# Antibody substitutions against a colicin E3-like ribonuclease domain

The target is a bacterial colicin E3-like ribonuclease domain-containing protein.

Target sequence: MRVTRLPVPNPSYLDSAEYLGFVHGAKRWRSQCGQRLYTWDSYHGEIEVFNKRGRHVGVLDALSGNMIKEAVKGRKIDV

Starting antibody Fv, numbered sequentially along its heavy (H:) and light (L:) chains: VH: QITLKESGPTLVKPTQTLTLTCTVSGFSLTNDDVHWIRQPPGKALEWLGVIEKSGKKDYNAAFMSRLTITKDNSKNQVVLTMNNMDPVDTATYYCAREADTGYYLDYWGQGTLVTVSS VL: DIQMTQSPSSLSASVGDRVTITCKASQDIGNLLAWYQQKPGKAPKLLIYDATTLQTGVPDRFSGSGYGTDFTFTISSLQPEDIATYFCQQLEDYPYTFGQGTKLEIK

Co-folded model of the target and the binder:
Amino acid sequence: MRVTRLPVPNPSYLDSAEYLGFVHGAKRWRSQCGQRLYTWDSYHGEIEVFNKRGRHVGVLDALSGNMIKEAVKGRKIDV
Amino acid sequence: QITLKESGPTLVKPTQTLTLTCTVSGFSLTNDDVHWIRQPPGKALEWLGVIEKSGKKDYNAAFMSRLTITKDNSKNQVVLTMNNMDPVDTATYYCAREADTGYYLDYWGQGTLVTVSS
Amino acid sequence: DIQMTQSPSSLSASVGDRVTITCKASQDIGNLLAWYQQKPGKAPKLLIYDATTLQTGVPDRFSGSGYGTDFTFTISSLQPEDIATYFCQQLEDYPYTFGQGTKLEIK
């Protein structure tokens, strides 16, 4: 079985975010206000959102930036 | 039937140490976080601190120097200790559960009023 | 710390009125906001979490809206049993700060 990895769309909501490069092995962005960190979920083609402490706070649609899934408590990234 | 209940002294003299116990039922302290919150009479709620399911603790900086939160998972007890009590610390003290499924305090104890007076 | 500014501090309304209470966060908290009802001598009761989601068993006359910094709590048709103090709480980051509360009375 082959799992297809979805690229970040061009254009995407991430175009407005500050790209931070690879952080702990994955691409990372910062929101314009500085209060949110984003990662790319290549399996679902979605933007994962974390707060500055690395706690998951939701999932955004890659094109619109609208919240499409709620926070998953316990999902974290290293900061 | 998730419940939390605060117990301990209702009257404490200035400079003494307050110890409150939150006894929980209907959930495991290894699965959910427990928070301490207080409310001075007629005033807003103040968040004091948390002990997370992992045992990790975090305290409100305003109280950090005199506040300790511990737990015993097997006894279903969370303990708040606050040193050097002052009359301004008179408040109703609550413990509350943060659900593993999200970020919200869904169950609260009934609260216990602690009066600090000579 | 994230400051929560709630308004109004008190409100008097008639049975059947639409009641609106607001909270403003000092920084972006996404949807990580809860609303509570507290009756005199009782512990707070969770009504709404994630800014808009009704807790189980809460009547649908209660609703919440907002995202980011500006949040609104609404009672669509005030009932006598809704006399209480209402307050918001942010759950974005510790300390989990609360609004000052809104005391709701029936006139």
């Amino acid at each position: 079985m082959r799992v297809t990895r979805l690229p970040v769309p061009n254009p995407s909501y991430l175009d407005s975010a500050e790209y931070l490069g690879f952080v702990h092995g994955a691409k990372r962005w910062r929101s314009q206000c500085g209060q949110r960190l984003y990662t790319w979920d290549s399996y679902h083609g979605e933007i994962e959102v974390f707060n500055k402490r690395g706690r998951h706070v939701g999932v955004l649609d890659a094109l619109s930036g609208n919240m499409i899934k709620e926070a998953v408590k316990g999902r974290k990234i290293d900061v | 039937q998730i419940t939390l209940k605060e117990s301990g002294p209702t009257l404490v003299k200035p400079t003494q140490t307050l110890t409150l116990t939150c006894t929980v039922s209907g959930f495991s302290l290894t699965n959910d976080d427990v928070h301490w919150i207080r409310q001075p009479p007629g005033k807003a709620l103040e968040w004091l601190g948390v002990i997370e399911k992992s045992g990790k603790k975090d305290y409100n900086a305003a109280f950090m120097s005199r506040l300790t939160i511990t737990k015993d998972n097997s006894k279903n007890q969370v303990v708040l200790t606050m040193n050097n009590m002052d009359p301004v610390d008179t408040a109703t003290y609550y413990c509350a559960r943060e659900a593993d499924t999200g970020y919200y305090l869904d169950y609260w104890g009934q609260g216990t009023l602690v009066t600090v007076s000579s | 710390d994230i400051q929560m500014t709630q308004s109004p501090s008190s409100l008097s309304a008639s049975v059947g009125d639409r009641v609106t209470i607001t909270c403003k966060a000092s920084q972006d908290i996404g949807n990580l906001l809860a609303w509570y009802q507290q009756k005199p001598g009782k512990a707070p009761k969770l009504l709404i979490y994630d800014a808009t989601t009704l807790q189980t068993g809460v009547p649908d006359r209660f609703s919440g809206s907002g995202y980011g910094t500006d949040f609104t709590f609404t009672i669509s048709s005030l009932q006598p049993e809704d006399i209480a103090t209402y307050f918001c709480q942010q759950l974005e980051d510790y300390p989990y700060t609360f609004g000052q509360g809104t005391k709701l009375e029936i006139k």

All structures and binding outcomes here are predictions, with no affinity measurements behind them.

## L:p.Gly30Phe

What happens when a glycine in CDR-L1 becomes phenylalanine?

Prediction: The substitution is predicted to stabilize the complex, and this mutant becomes the incumbent, the best design so far and the basis for the next mutant.

L:Gly30 only grazes target Arg36. The phenylalanine ring lies against target Arg36, Val49, Val57 and Met67, and L:Glu92 gains contact with target Val57. The likely benefit is burial of a largely nonpolar patch that glycine has no side chain to cover.

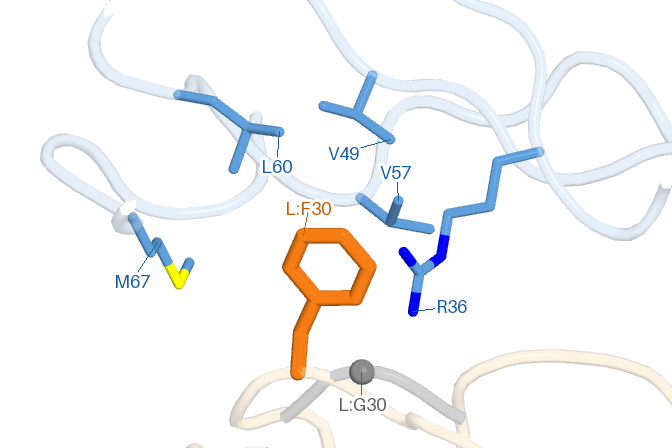
L:p.Gly30Phe, with the old residue in gray, the new side chain in orange, and target Arg36, Val49, Val57, Leu60 and Met67 in blue. In every panel, a dashed line is a polar contact in that particular model; the description keeps to bonds found in a majority of the models.

## H:p.Glu98Lys

How does reversing a charge in CDR-H3 affect binding?

Prediction: Predicted binding is far weaker, and the incumbent stays.

H:Glu98 forms salt bridges with target Arg55 and Lys73 and also rests against that lysine. The mutant cannot be placed reliably on the target, so its contacts are unknown. Losing both bridges and bringing a positive charge near two basic residues would plausibly be costly.

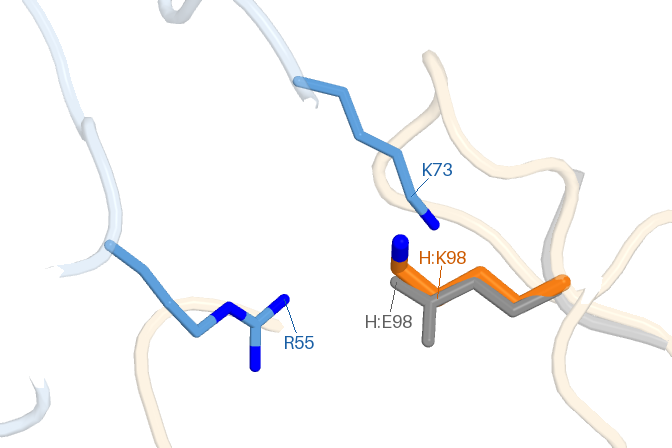
H:p.Glu98Lys, overlaid on the earlier design's pose, with target Arg55 and Lys73.

## L:p.Tyr94Glu

What follows from exchanging a CDR-L3 tyrosine for glutamate?

Prediction: The substitution is expected to reduce affinity sharply and is not kept.

L:Tyr94 lies against target Arg53. Glutamate might seem a natural partner for arginine, but no dependable bound structure emerges. The broad aromatic surface probably offers something that a negative charge cannot replace.

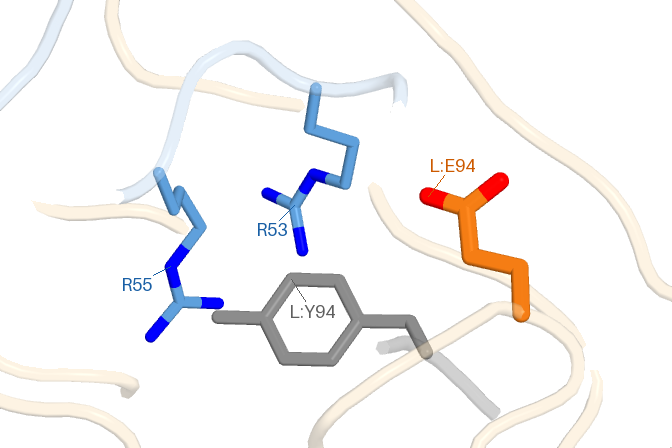
L:p.Tyr94Glu with target Arg53 and Arg55.

## H:p.Glu98Leu and L:p.Asp50Leu

What if acidic residues in CDR-H3 and CDR-L2 both become leucine?

Prediction: The pair is predicted to destabilize the complex greatly, so neither substitution is retained.

L:Asp50 sits near target Glu70, and removing its charge could ease repulsion. However, leucine at H:98 cannot form the salt bridges to target Arg55 and Lys73. That loss may dominate, although the mutant's binding geometry is uncertain and the two effects are not separated.

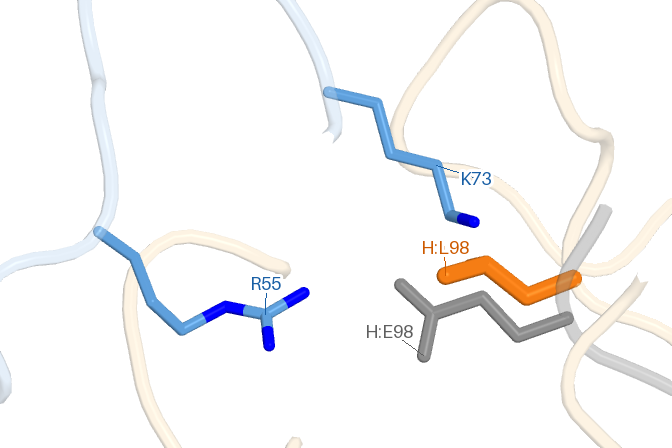
H:p.Glu98Leu with target Arg55 and Lys73.

## L:p.Asp93Leu

How does leucine compare with aspartate at this CDR-L3 position?

Prediction: Leucine is predicted to diminish binding substantially. The incumbent is unchanged.

L:Asp93 makes a salt bridge with target Arg53. Leucine branches in a similar way but has no charge, and it may leave the arginine beside a nonpolar group. This reasoning rests on the old contact, since the mutant has no reliable placement.

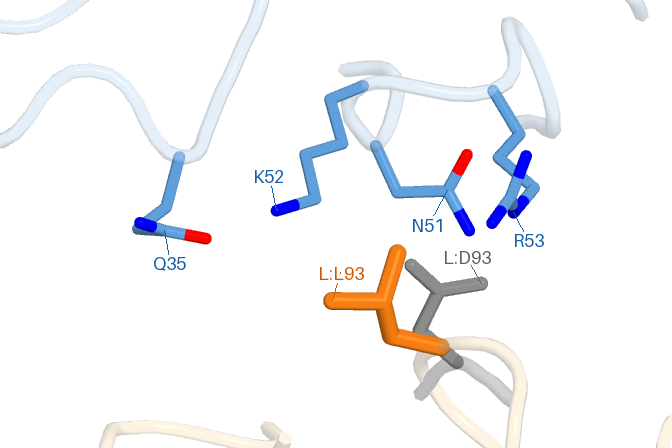
L:p.Asp93Leu with target Gln35, Asn51, Lys52 and Arg53.

## H:p.Tyr103Glu

What does glutamate do in place of a CDR-H3 tyrosine?

Prediction: Predicted binding is much weaker, and the mutant is set aside.

H:Tyr103 nestles against target Arg55, Ala71 and Lys73 and hydrogen-bonds to the backbone of target His56. The new contacts are unresolved. Even among basic neighbors, the smaller glutamate probably cannot reproduce the ring's surface or the reach of its hydroxyl.

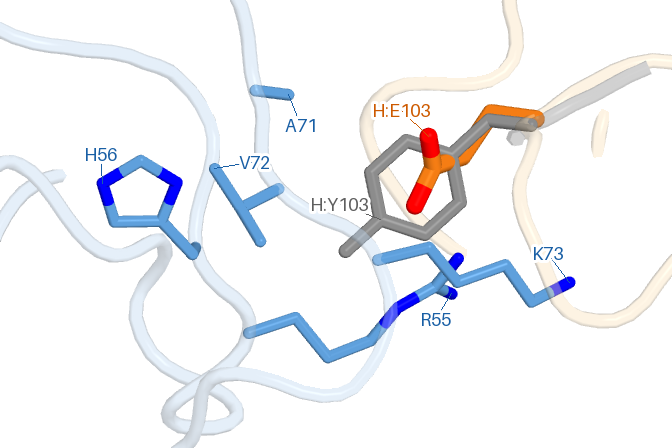
H:p.Tyr103Glu, overlaid on the earlier design's pose, with target Arg55, His56, Ala71 and Lys73.

## L:p.Leu32Phe and L:p.Tyr96Ala

What comes of adding a ring in CDR-L1 while removing one in CDR-L3?

Prediction: The combination is expected to reduce affinity and is not carried forward.

L:Leu32 touches target Val57, while L:Tyr96 hydrogen-bonds to target Arg55. Alanine's side chain cannot make that bond, and phenylalanine may crowd the space that leucine fills. Either could be responsible, and the modelled complex is too uncertain to distinguish them.

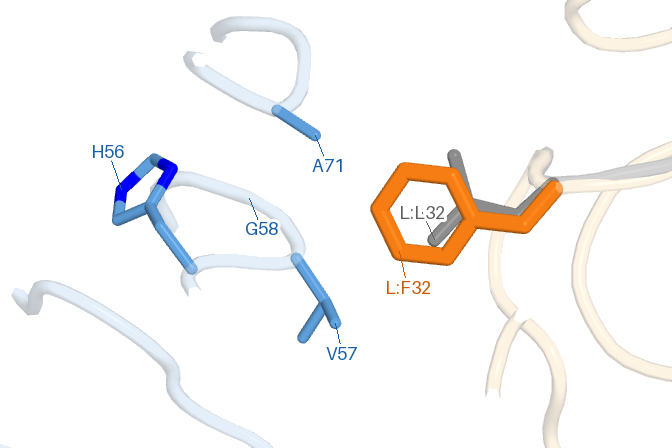
L:p.Leu32Phe, overlaid on the earlier design's pose, with target His56, Val57, Gly58 and Ala71.

## H:p.Glu98Trp and L:p.Asp50Ala

How does the antibody fare with tryptophan in CDR-H3 and alanine in CDR-L2?

Prediction: Together they are predicted to diminish binding severely, leaving the incumbent in place.

Tryptophan can stack against cationic side chains, but it cannot preserve the salt bridges to target Arg55 and Lys73. Alanine removes the like charge near target Glu70. No trustworthy arrangement is found for this mutant, and any benefit from stacking or reduced repulsion appears to be outweighed.

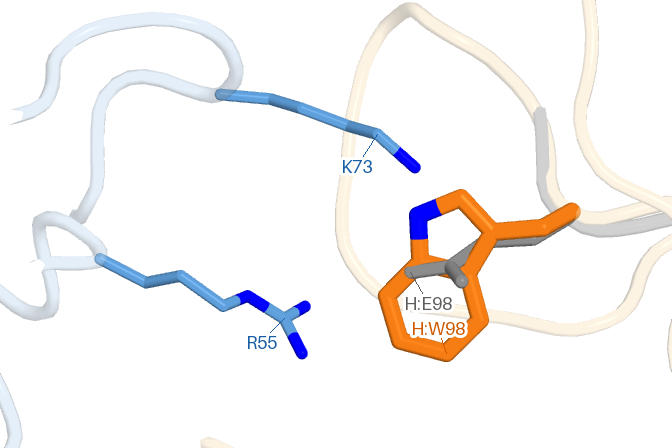
H:p.Glu98Trp, overlaid on the earlier design's pose, with target Arg55 and Lys73.

## L:p.Phe30Tyr and L:p.Tyr94Glu

What if the CDR-L1 ring gains a hydroxyl while a CDR-L3 tyrosine becomes glutamate?

Prediction: The pair is predicted to destabilize the complex and is dropped.

Tyrosine adds a polar group to the ring that covers target Arg36, Val49, Val57 and Met67, while glutamate removes the ring beside target Arg53. L:p.Tyr94Glu is strongly unfavorable alone, making it the likelier cause. With no reliable structure for the pair, its milder setback is unexplained.

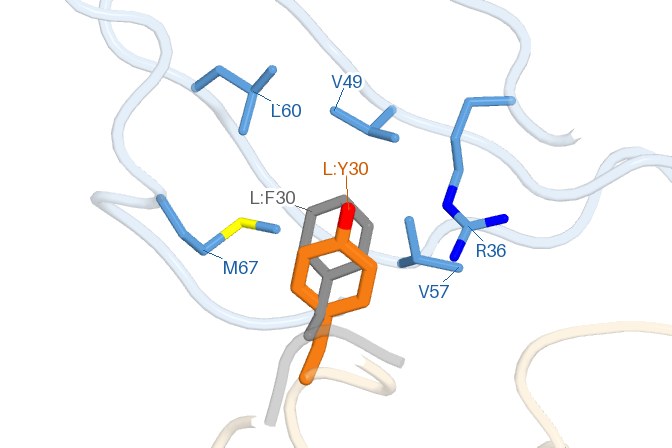
L:p.Phe30Tyr with target Arg36, Val49, Val57, Leu60 and Met67.

## H:p.Glu98Gln

What is the effect of replacing the CDR-H3 glutamate with its amide?

Prediction: Glutamine is expected to reduce affinity greatly, so glutamate stays.

Glutamine has nearly the same size and can hydrogen-bond, but it cannot form salt bridges with target Arg55 and Lys73. Its actual contacts are undetermined. Mutants carrying lysine, leucine, tryptophan or glutamine here all fare poorly, which points to negative charge as the property that matters.

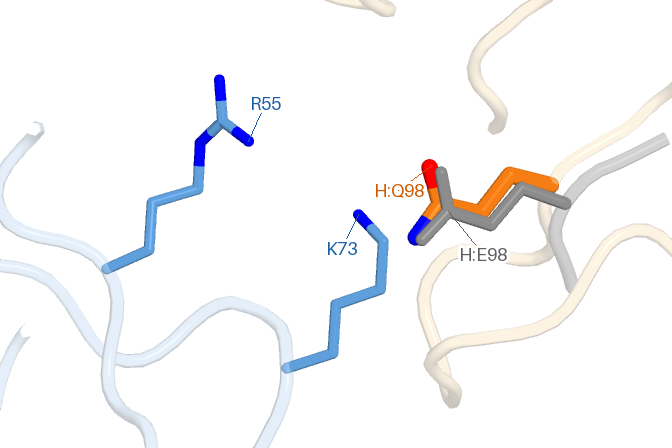
H:p.Glu98Gln with target Arg55 and Lys73.

## L:p.Asp28Ser

How does serine compare with aspartate in CDR-L1?

Prediction: Predicted binding is stronger, and L:Ser28 joins L:Phe30 in the incumbent.

Both the old and new residues make a backbone hydrogen bond to target Arg36, so the contacts do not explain the gain. A bond made through the backbone can survive a change of side chain, as this one does.

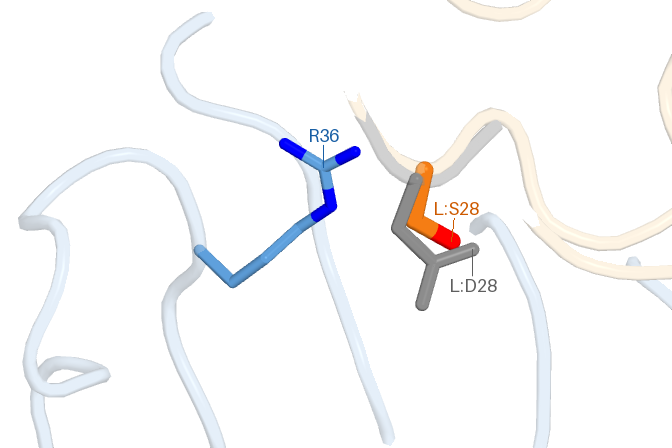
L:p.Asp28Ser with target Arg36.

## L:p.Glu92Phe

What follows from exchanging a CDR-L3 glutamate for phenylalanine?

Prediction: The substitution is predicted to boost binding and is carried forward.

L:Glu92 forms a salt bridge with target Arg36, makes a backbone hydrogen bond to target Asn51 and touches target Val57. Phenylalanine gives up the bridge, keeps the backbone bond and presses against both Asn51 and Val57.

Nearby, L:Gln27 gains contact with target Gln35 and L:Phe30 reaches target Leu60, while L:Ser28 loses its bond to target Arg36. Broader packing around the nonpolar patch seems to repay the lost polar interactions.

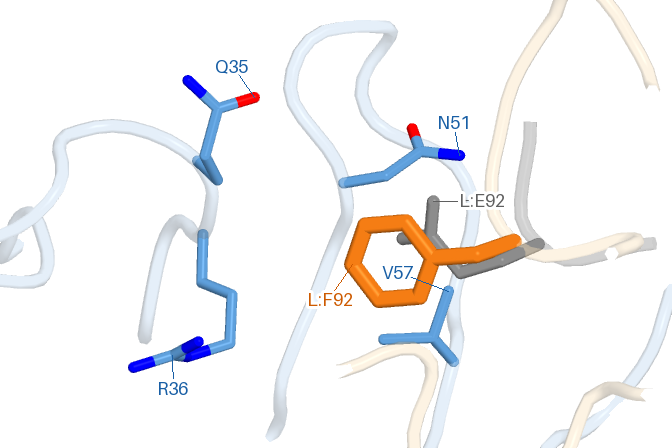
L:p.Glu92Phe with target Gln35, Arg36, Asn51 and Val57.

## L:p.Phe30Leu and L:p.Leu91Tyr

What happens when CDR-L1 gives up a ring and CDR-L3 acquires one?

Prediction: Predicted binding is weaker, and the incumbent holds.

In the incumbent, L:Phe30 covers target Arg36, Val49, Leu60 and Met67, whereas leucine there meets only target Val57. L:Leu91 has no consistent target contact, and tyrosine adds a backbone hydrogen bond to target Arg55.

The mutant also loses the salt bridge from H:Asp58 to target Arg53 and the contact between H:Tyr103 and target Ala71. Reduced coverage of the patch is a plausible cause, though neither substitution is tested alone.

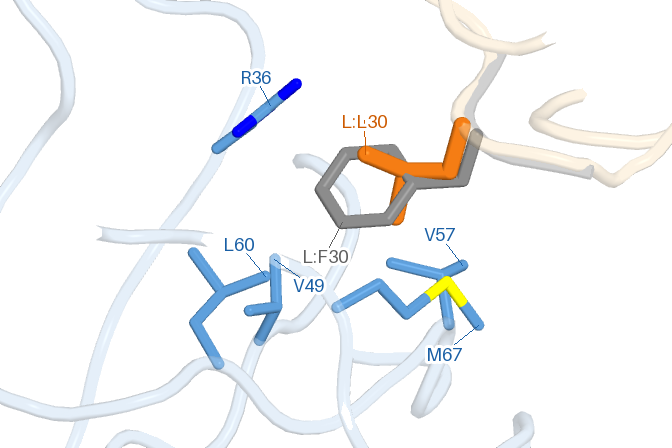
L:p.Phe30Leu with target Arg36, Val49, Val57, Leu60 and Met67.

## L:p.Thr53Lys and L:p.Leu91Tyr

What if the same CDR-L3 tyrosine comes with a lysine in CDR-L2?

Prediction: This pair is expected to enhance affinity, and both substitutions enter the incumbent.

Neither original residue engages the target consistently. L:Lys53 forms a salt bridge with target Glu70, an acidic spot on a mostly basic site, and L:Tyr91 again makes a backbone hydrogen bond to target Arg55. H:Tyr103 again loses contact with target Ala71.

Because L:Tyr91 occurs in both a favorable and an unfavorable pair, its partner seems to matter. The new salt bridge may contribute, but the gain belongs to the pair.

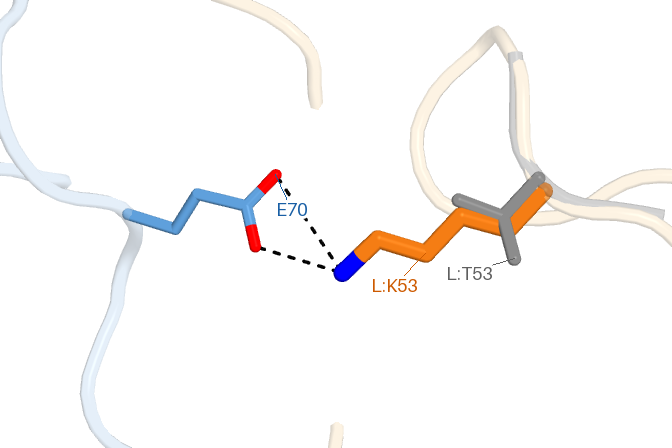
L:p.Thr53Lys with target Glu70.

## H:p.Glu52Asp

How does shortening an acidic side chain in CDR-H2 affect binding?

Prediction: Predicted binding is about the same, and the incumbent is retained.

H:Glu52 only brushes target Lys76, and aspartate makes no lasting contact. There is apparently little to lose at this edge of the interface.

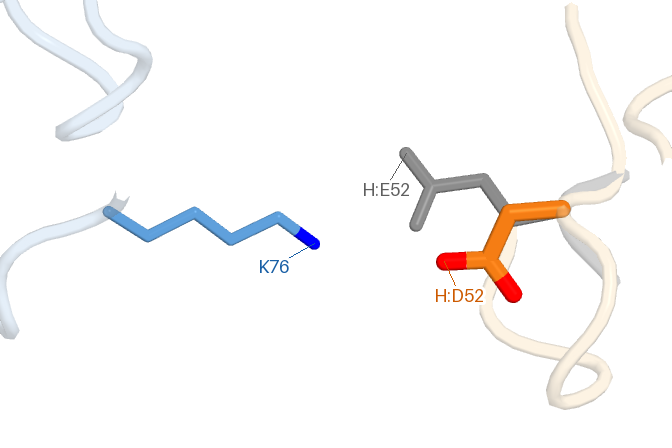
H:p.Glu52Asp with target Lys76.

## L:p.Tyr94Gln

What does glutamine do in place of this CDR-L3 tyrosine?

Prediction: It is predicted to destabilize the complex greatly and is not adopted.

In the current incumbent, L:Tyr94 lies against target Arg53 and Arg55, with a backbone hydrogen bond to the former and another hydrogen bond to the latter. Glutamine keeps the Arg53 interactions but loses those with Arg55.

H:Glu52 gains a salt bridge to target Arg55. However, H:Asp58 loses its bridge to target Arg53, L:Phe92 its packing against target Asn51, and L:Tyr96 its hydrogen bond to target Arg55. Together with the glutamate result at L:94, this suggests that the ring both contacts the arginines and helps organize the surrounding interface.

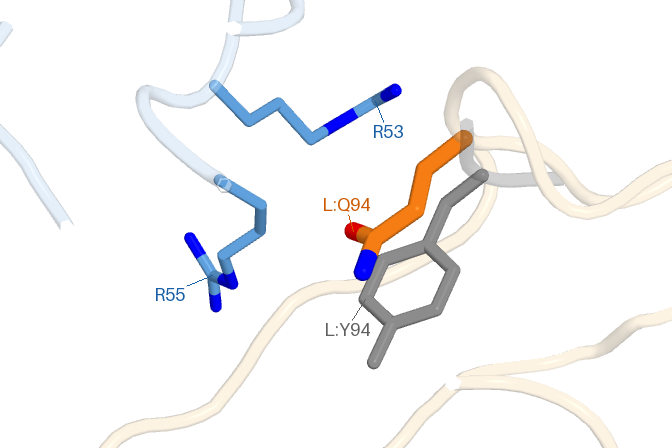
L:p.Tyr94Gln with target Arg53 and Arg55.

## The resulting design

The best design in the series carries L:p.Asp28Ser, L:p.Gly30Phe, L:p.Thr53Lys, L:p.Leu91Tyr and L:p.Glu92Phe, with the heavy chain unchanged. Its predicted binding is far stronger than that of the starting antibody, and its interface is modelled with confidence.

Final sequence: VH: QITLKESGPTLVKPTQTLTLTCTVSGFSLTNDDVHWIRQPPGKALEWLGVIEKSGKKDYNAAFMSRLTITKDNSKNQVVLTMNNMDPVDTATYYCAREADTGYYLDYWGQGTLVTVSS VL: DIQMTQSPSSLSASVGDRVTITCKASQSIFNLLAWYQQKPGKAPKLLIYDATKLQTGVPDRFSGSGYGTDFTFTISSLQPEDIATYFCQQYFDYPYTFGQGTKLEIK

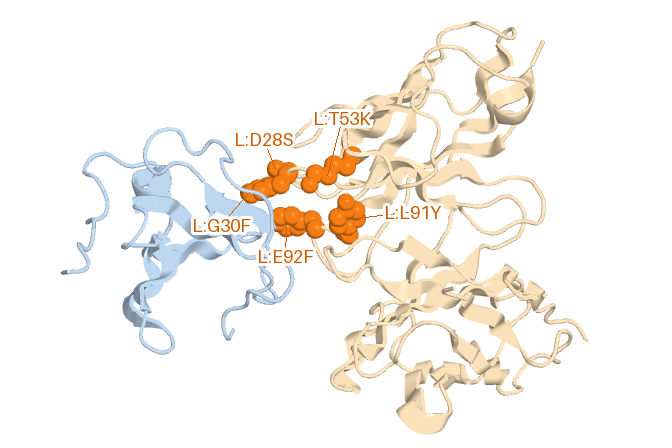
The whole final complex, with the target in pale blue, the antibody in pale orange, and side chains that differ from the start as orange spheres.

## What does this target want from a binder?

The predictions favor acidic side chains at specific positions facing the target's basic loops. In the final design, H:Glu98 pairs with target Lys73, and L:Asp93 with target Lys52 and Arg53. H:Asp58 also bridges to target Arg53, though it is not varied. Near target Glu70, a positive L:Lys53 is favored in combination with L:Tyr91.

They also favor aromatic rings in two roles. L:Phe30 covers the patch formed by target Val49, Val57, Leu60 and Met67, with L:Phe92 alongside at target Asn51 and Val57. H:Tyr103 and L:Tyr94 combine packing against basic side chains with hydrogen bonds. Elsewhere, serine is preferred to aspartate at L:28, and H:52 accepts either acid.

The predictions argue against neutralizing or reversing the charge of H:Glu98, making L:Asp93 nonpolar, or trading H:Tyr103 or L:Tyr94 for a smaller polar residue, even one whose charge complements the target. On the less direct evidence of paired substitutions, they also favor keeping L:Leu32 and L:Tyr96 and avoiding a smaller side chain at L:30.